The target is the copper resistance protein NlpE from Bacteroidota: MKKVFTLGFAIFLTSLTISSFSQSACVEYHVTKCKNPDSKGYSVAEASRSALLLKGQTSEFRFTIYQGKDYRITICGEDALGPYLQYQIVDWETNEVLYDNKDYNYTKEFEFTVLMSKTVRIVVTIPSDSEDPASKSISLRPKSTSMGCIGVLIEEMITPKKGF

The starting binder is a nanobody, numbered sequentially along its chain: EVQLVESGGGLVQAGGSLGLSCSASGLLLGIIIMGWYRQAPGKQREFVARIRSGGNTEYADTVKGRFTISRDNAKNTVYLQMNSLKPEDTAVYYCSSRISRDFWYWGQGTLVTVSS

A model of the two together, with the target as the first chain:
């Protein structure tokens, strides 16, 4: 009985260690890789995210934008994910797409001012490896899916106003 | 997708005034930076004025004191009031909005002609 408990704890700790190491591999990626050296009065919002994602994966998170603030949102990712990283800003309540960087040639950075506070989803899509859809069914062996760190850097500031 | 539509161009005598406007549509979030550029015949497009969402403005030295930029954030609309116009102000005036550092939208342009 004591030996079984000891083995069970060791296996459990090993599994947790692997998961924590994988999460730690992308921690702060948005700060180190997405950050524009010219802050221009922006500060990094706590809603900023980093994650390890696969090609073809979609991931999303909730974020509230507040009236009277300016935002700068930047997506970045490791080269293995390719250049066509997509994100959308979607109204939480209406599901209306407020912004889609795909419509702007997959530009990485978007700045906007908020006229009315609302909750949104930030929806990140990494395109699948679509270069092989016509040829993959016959001769291709399964390939390992490319993965990499992705960052969504959300920067904010109180909308600067004229003095006096 | 964003669309910019200018209006207010035309012919005016030197010393006169003219107001331009530009409306942006197709973006459901507020545009931080809107502005005006101009291109005279045979010359490069040059900066005229820009305004941020909070009202901070910047002007080219050649128009300071004569031109005033303003905006209506609720309408995503920018205005350029041009006073004390000179023949050298003759140009096609373009509205601009910045989506990102590397991605700008431009209107079709409106011609302003200042005659002596």

None of these binders has been made or assayed, so all structures and effects on binding are predictions.

The first trial puts glutamine in place of Ser100, a binder CDR3 residue that hydrogen-bonds to target Thr107 and rests against Glu109. Computed binding goes down, and the starting design remains the parent sequence, the best so far on which each trial builds. Glutamine lies against target Tyr104 and Thr107 without the hydrogen bond, and binder Val2 loses touch with Tyr104. The longer side chain probably fits this spot less well.

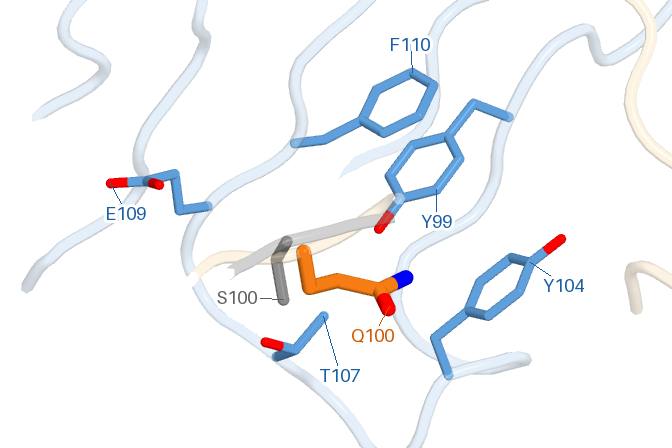
Glutamine in place of Ser100 near target Tyr104, Thr107 and Glu109, with the old side chain gray, the new one orange and target residues blue. These views use one predicted model apiece and draw its polar contacts as dashes; the description keeps to bonds found in a majority of the models.

The second trial combines lysine in place of Gly30 in CDR1 with aspartate in place of Arg98 in CDR3. Gly30 shares a backbone hydrogen bond with target Thr113, and Arg98 forms a salt bridge with target Glu111. Predicted binding is far weaker, and no reliable complex emerges. Aspartate would face a like charge, and lysine may disturb the backbone pairing, but their effects cannot be separated.

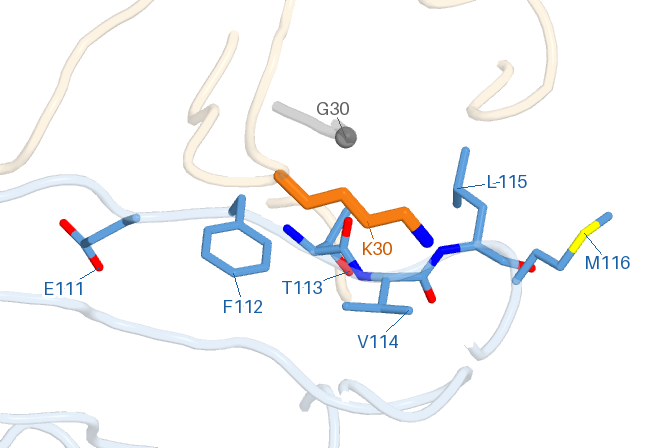
Lysine in place of Gly30, overlaid on the parent's pose beside target Glu111, Phe112 and Thr113.

Next comes threonine in place of Leu28, a CDR1 residue lying against target Glu96 and Leu98. The substitution is predicted to be advantageous and enters the parent sequence. Threonine only grazes those residues, so the contacts do not explain the gain. A smaller, polar side chain may simply be better suited to a spot beside an acidic residue.

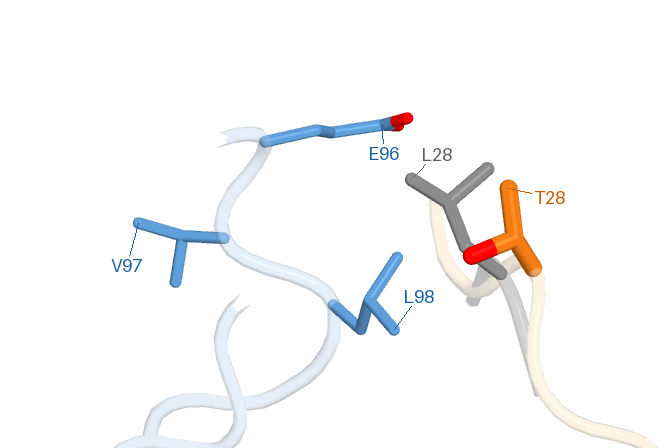
Threonine in place of Leu28, with target Glu96, Val97 and Leu98.

The fourth trial puts leucine in place of Phe103, whose ring in CDR3 meets target Tyr104. Computed binding goes up, and the leucine is carried forward. It keeps the contact with Tyr104 and also reaches target Thr107. A flexible aliphatic side chain may settle against this surface more easily than a rigid ring.

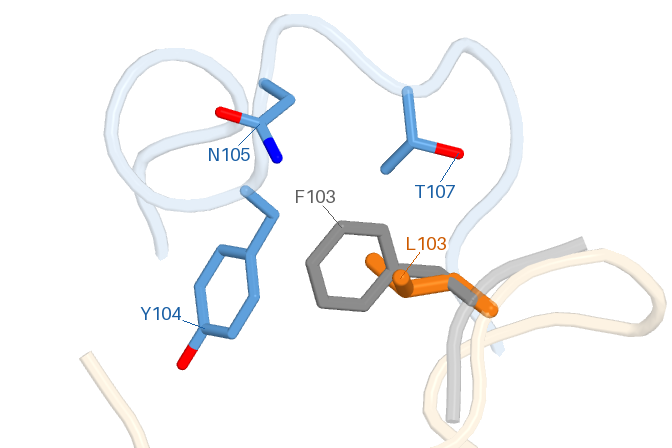
Leucine in place of Phe103, beside target Tyr104, Asn105 and Thr107.

The fifth trial pairs alanine in place of Ile31 in CDR1 with glycine in place of Ser100. Ile31 only brushes target Thr113, while Ser100 rests on target Glu109. The variant underperforms in silico by a wide margin. Alanine is as peripheral as the isoleucine, glycine nearly loses Glu109, and binder Arg98 ends up near the similarly charged target Lys40. A loosened CDR3 could be responsible, though Ile31 might also help to shape CDR1.

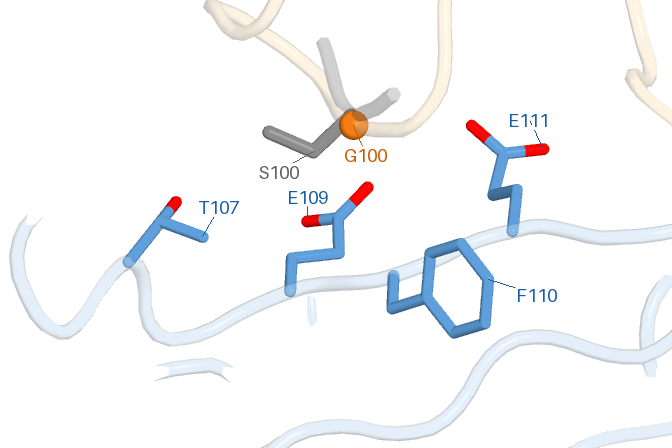
Glycine in place of Ser100, with target Thr107, Glu109 and Glu111.

The sixth trial has histidine in place of Ser100, again changing the residue that lies against target Glu109. Predicted binding is greatly reduced. Histidine leans on target Thr107, which binder Leu103 no longer contacts. The hydrogen bonds from binder Ser53 to target Asp70 and from the binder's Arg101 backbone to target Glu109 disappear, and Arg98 again approaches target Lys40. The ring seems to push the surrounding interface out of position.

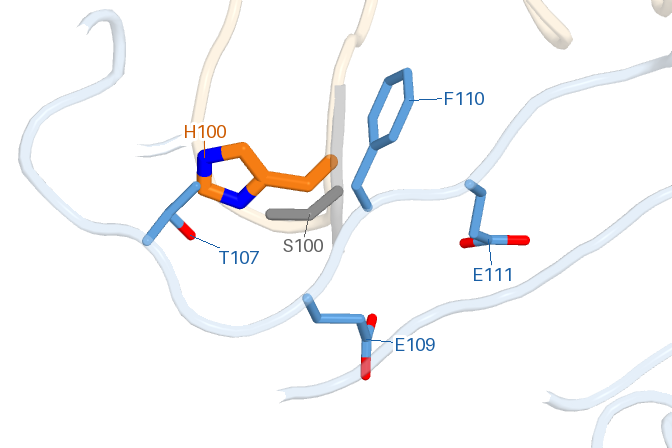
Histidine in place of Ser100, with target Thr107, Glu109 and Phe110.

In CDR2, the seventh trial puts asparagine in place of Gly54 and glycine in place of Asn56. Gly54 skims the target's C-terminal tail from Thr159 to Lys162, while Asn56 touches Lys162 and hydrogen-bonds to its backbone. Predicted binding is essentially unchanged, and neither substitution is kept. Asn54 bonds to the backbone of target Pro160 and Gly163, whereas Gly56 hardly reaches the tail. Binder Ile33 and Arg50 now meet target Phe164, and target Asp70 trades its hydrogen bond with binder Ser53 for a salt bridge with Arg52. The gains and losses may cancel.

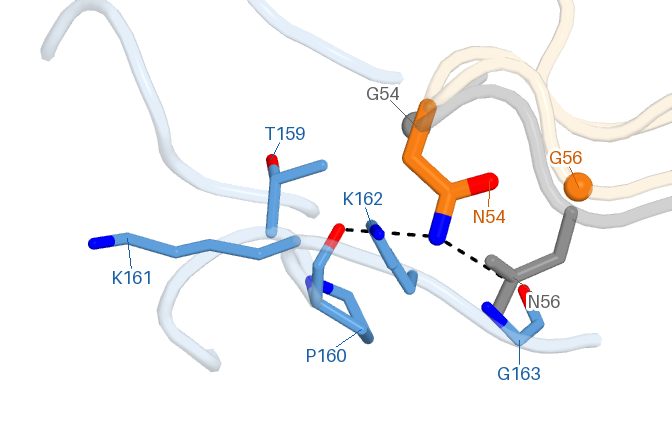
Asparagine in place of Gly54 and glycine in place of Asn56, along target Thr159 to Gly163.

The eighth trial puts threonine in place of Ile32, a CDR1 residue nestled against target Asp70, Glu111, Phe112 and Thr113. The substitution is predicted to be tolerated, with no clear gain, so the parent sequence stands. Threonine stays against Glu111 and Phe112 and hydrogen-bonds to Glu111, while binder Ser53 gains a bond to target Thr113. The new polar contacts plausibly just compensate for the lost packing.

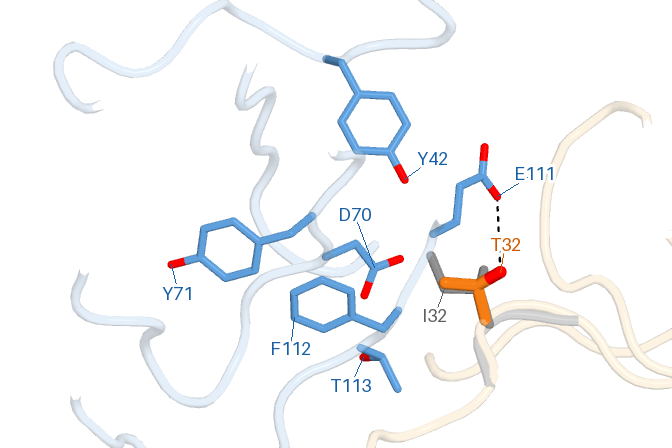
Threonine in place of Ile32, among target Asp70, Glu111, Phe112 and Thr113.

The ninth trial has valine in place of Ile99. This CDR3 isoleucine sits against target Tyr104 and Phe110 and pairs its backbone with that of Glu111. Predicted binding is weaker. Valine keeps all the same partners, so no missing contact accounts for the drop. Being a carbon smaller, it probably fills the space by the aromatic rings less snugly.

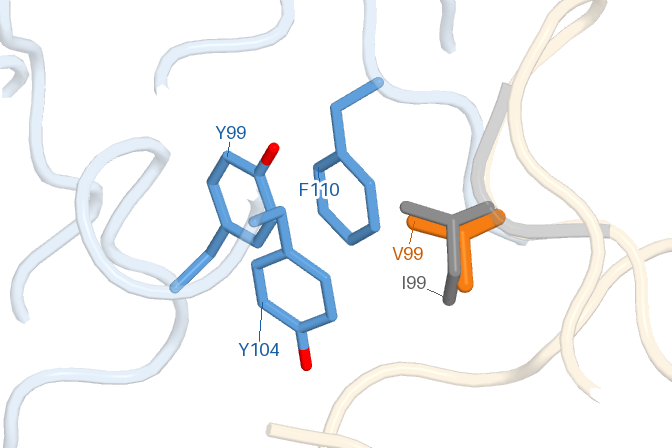
Valine in place of Ile99, with target Tyr99, Tyr104 and Phe110.

The tenth trial combines alanine in place of Ser53 with asparagine in place of Gly54. In CDR2, Ser53 hydrogen-bonds to target Asp70 and touches Thr113, while Gly54 has only glancing contact with the tail. This variant outperforms the parent sequence in silico, and both substitutions are kept. Ala53 still touches Thr113, and Asn54 bonds to the backbone of target Thr159 and Pro160. Binder Arg52 forms a salt bridge with Asp70, and binder Ile33 and Arg50 meet target Phe164, although Ile99 loses target Tyr104. Similar gains appear in the seventh trial, so retaining Asn56 or adding Ala53 may make the difference. Neither substitution can be credited alone.

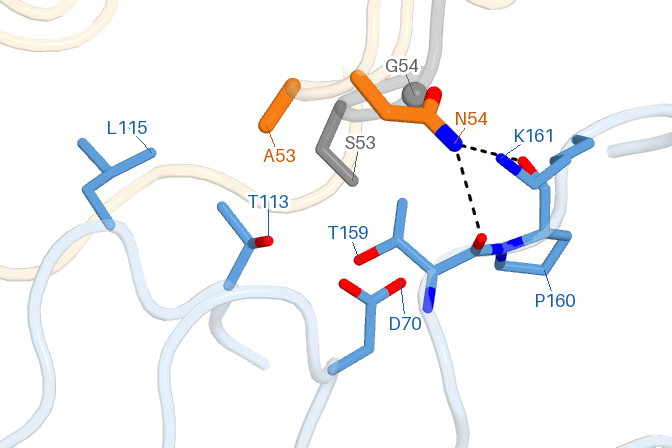
Alanine in place of Ser53 and asparagine in place of Gly54, with target Asp70, Thr113, Thr159 and Pro160.

The eleventh trial puts lysine in place of Ser100, which still adjoins target Glu109. Computed binding goes down sharply. Lysine hydrogen-bonds to target Thr107 and lies along Glu109 without forming a salt bridge. Binder Ile99 regains target Tyr104, but Arg98 nears target Lys40, and binder Arg52 and Asn54 lose part of their hold on the tail. As with histidine, extra bulk here may shift the binder at the expense of distant contacts.

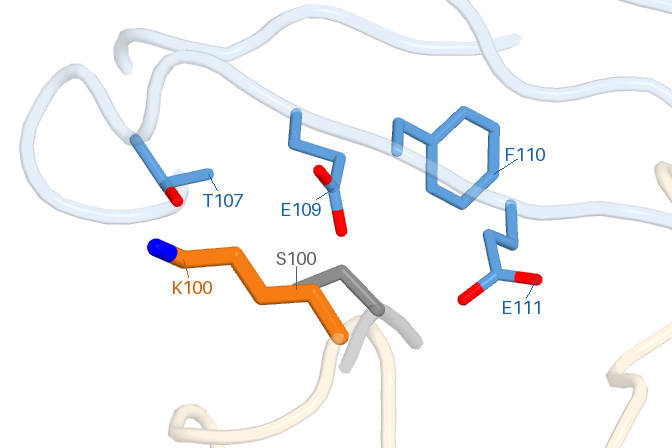
Lysine in place of Ser100, near target Thr107, Glu109 and Glu111.

In CDR1, the twelfth trial brings valine in place of Leu27 and threonine in place of Leu29. Leu27 touches target Phe110, and Leu29 occupies a hydrophobic patch made of target Ile89, Leu98, Phe110 and Phe112. The pair is predicted to be severely damaging, and the binder cannot be placed with confidence. Shorter, beta-branched residues, one of them polar, would probably cover this patch poorly, though either could dominate the loss.

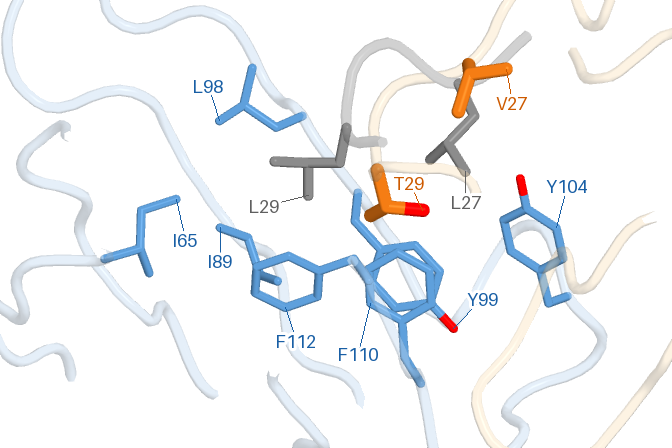
Valine in place of Leu27 and threonine in place of Leu29, overlaid on the parent's pose with target Ile89, Leu98, Phe110 and Phe112.

The thirteenth trial has tyrosine in place of Leu103, whose partner in the current parent sequence is target Tyr104. Predicted binding is much weaker. Tyrosine keeps that contact, and binder Asn56 gains a bond to the backbone of target Lys161, but binder Arg52 and Asn54 lose bonds to the tail. Since leucine also does better than phenylalanine, an aromatic ring appears to be an awkward fit here.

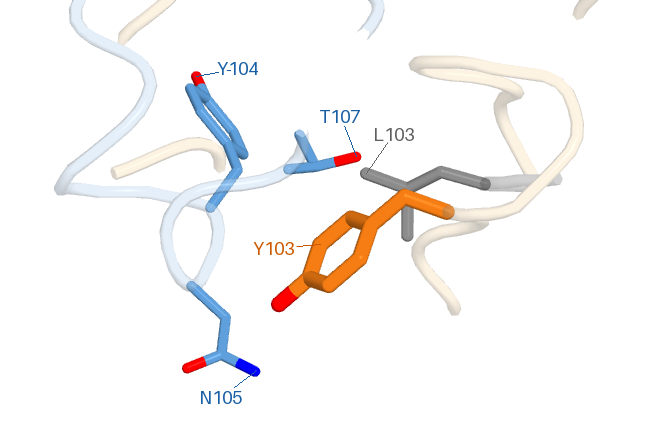
Tyrosine in place of Leu103, beside target Tyr104, Asn105 and Thr107.

The fourteenth trial joins serine in place of Asn54 with aspartate in place of Ile99. Asn54 bonds to the backbone of target Thr159 and Pro160, while Ile99 covers target Phe110 and pairs with the Glu111 backbone. Computed binding goes down steeply, leaving no dependable model of the complex. A charge set against Phe110, close to the target's glutamates, is a likely cause, but the shorter serine may contribute too.

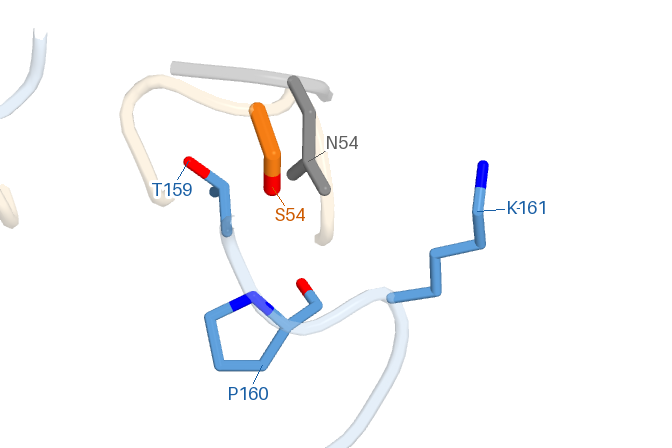
Serine in place of Asn54, overlaid on the parent's pose near target Thr159, Pro160 and Lys161.

The fifteenth trial repeats threonine in place of Ile32 in the newer parent sequence, where the isoleucine touches target Asp70, Glu111 and Phe112. Predicted binding is again about unchanged, and isoleucine stays. Threonine lies against target Glu111, Phe112 and Thr113, and binder Ile99 recovers target Tyr104. Binder Arg101 gains a salt bridge with target Glu109 while losing a backbone bond to Glu111. The beta-branched shape shared by isoleucine and threonine may matter more here than polarity.

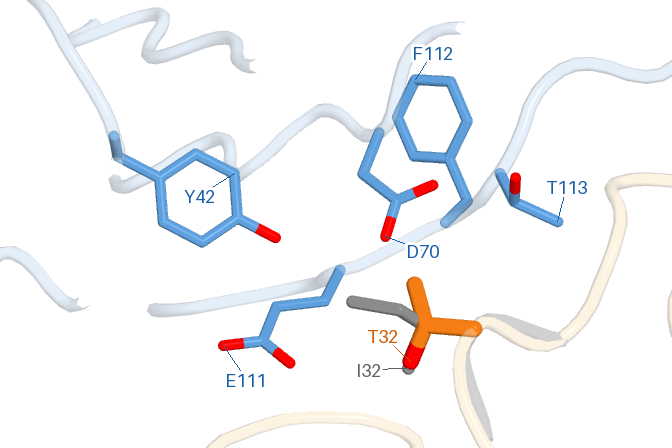
Threonine in place of Ile32, with target Tyr42, Asp70 and Glu111 to Thr113.

The sixteenth trial puts phenylalanine in place of Ile32 and glutamate in place of Ser100. The isoleucine abuts target Asp70, Glu111 and Phe112, and the serine abuts target Glu109. The variant underperforms badly in silico and has no trustworthy docked arrangement. The ring may crowd the target's strand, and glutamate would bring both bulk and negative charge next to Glu109. Either could be enough.

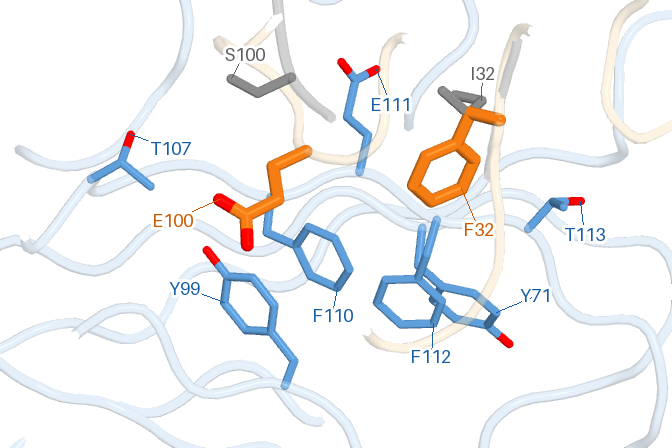
Phenylalanine in place of Ile32 and glutamate in place of Ser100, overlaid on the parent's pose with target Thr107 and Phe110 to Thr113.

The seventeenth trial sets tyrosine in place of Ile51 and isoleucine in place of Asn56, both in CDR2. Ile51 scarcely reaches target Phe164, whereas Asn56 bonds to the backbone of target Pro160 and Gly163 and lies against Lys161, Lys162 and Phe164. Predicted binding is strongly reduced. Tyr51 finds no consistent partner, Ile56 retains only Lys162, and binder Ile33 and Arg50 let go of Phe164. Binder Val2 also loses its backbone bond to target Tyr104. Isoleucine cannot replace the amide's hydrogen bonds, which may release the tail, and the tyrosine could also distort CDR2.

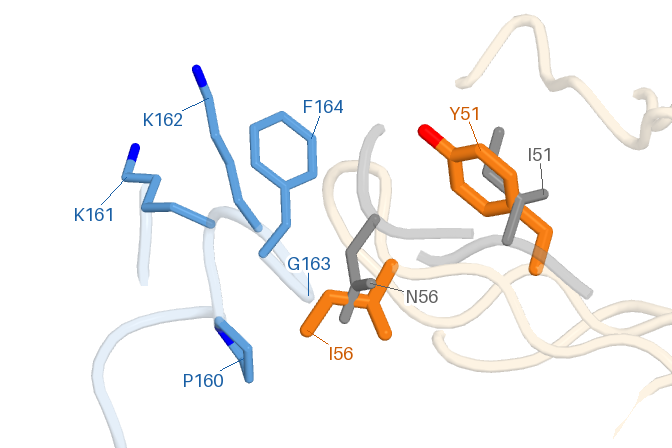
Tyrosine in place of Ile51 and isoleucine in place of Asn56, with target Pro160 to Phe164.

The eighteenth trial puts valine in place of Leu103, the CDR3 neighbor of target Tyr104. The substitution is predicted to be highly damaging. Valine loses Tyr104 and only grazes target Thr107. Binder Ile99 regains Tyr104, but Asn56 loses its bond to target Pro160. Valine is probably too short to span the gap that leucine fills.

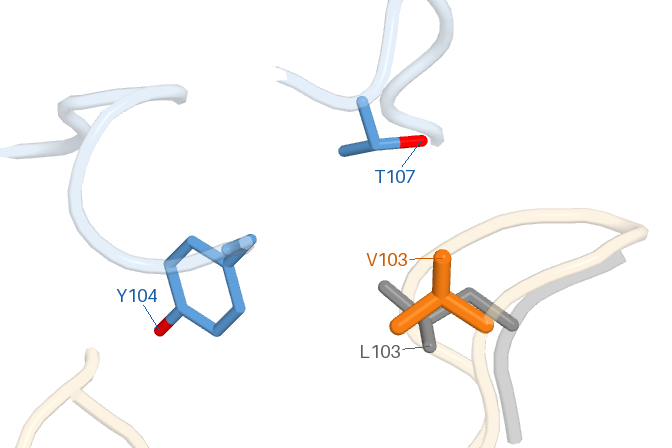
Valine in place of Leu103, with target Tyr104 and Thr107.

The best design overall is the parent sequence from the tenth trial. It carries threonine in place of Leu28, alanine in place of Ser53, asparagine in place of Gly54 and leucine in place of Phe103. Its predicted binding is far stronger than that of the starting design, and its interface is modelled with confidence.

Its sequence is: EVQLVESGGGLVQAGGSLGLSCSASGLTLGIIIMGWYRQAPGKQREFVARIRANGNTEYADTVKGRFTISRDNAKNTVYLQMNSLKPEDTAVYYCSSRISRDLWYWGQGTLVTVSS

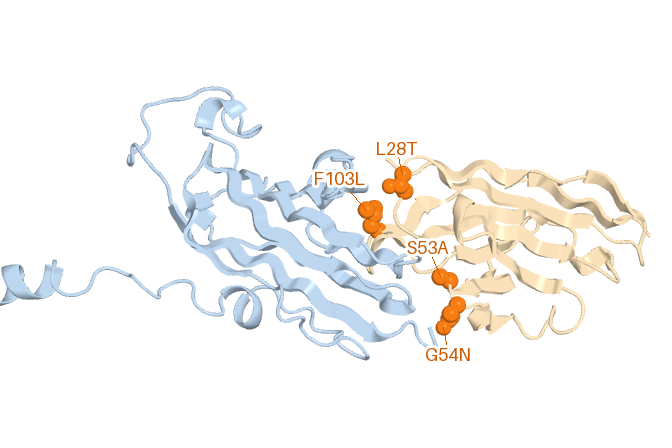
The whole final complex, with the target pale blue, the binder pale orange and the side chains that differ from the start as orange spheres.

The predictions favor a binder that pairs its backbone with the target's Glu111 to Thr113 strand, through Gly30 and Ile99, and covers the adjoining hydrophobic surface around target Phe110 and Phe112. Full-sized aliphatic side chains at binder Leu27, Leu29 and Ile99 provide that cover, while binder Arg98 and Arg52 complement target Glu111 and Asp70. Against target Tyr104, binder position 103 does better with leucine than with an aromatic ring or valine. Along the target's tail, the favored CDR2 has alanine at 53 and asparagines at 54 and 56, whose amides bond to the tail's backbone. Binder position 28 prefers threonine to leucine, and position 32 accepts isoleucine or threonine.

The predictions also favor keeping serine at binder position 100, since larger residues fare worse and so does the variant containing glycine. They argue against shortening the hydrophobic anchors and, on the evidence of paired substitutions only, against placing acidic residues at binder positions 98 to 100, opposite target Glu109 and Glu111.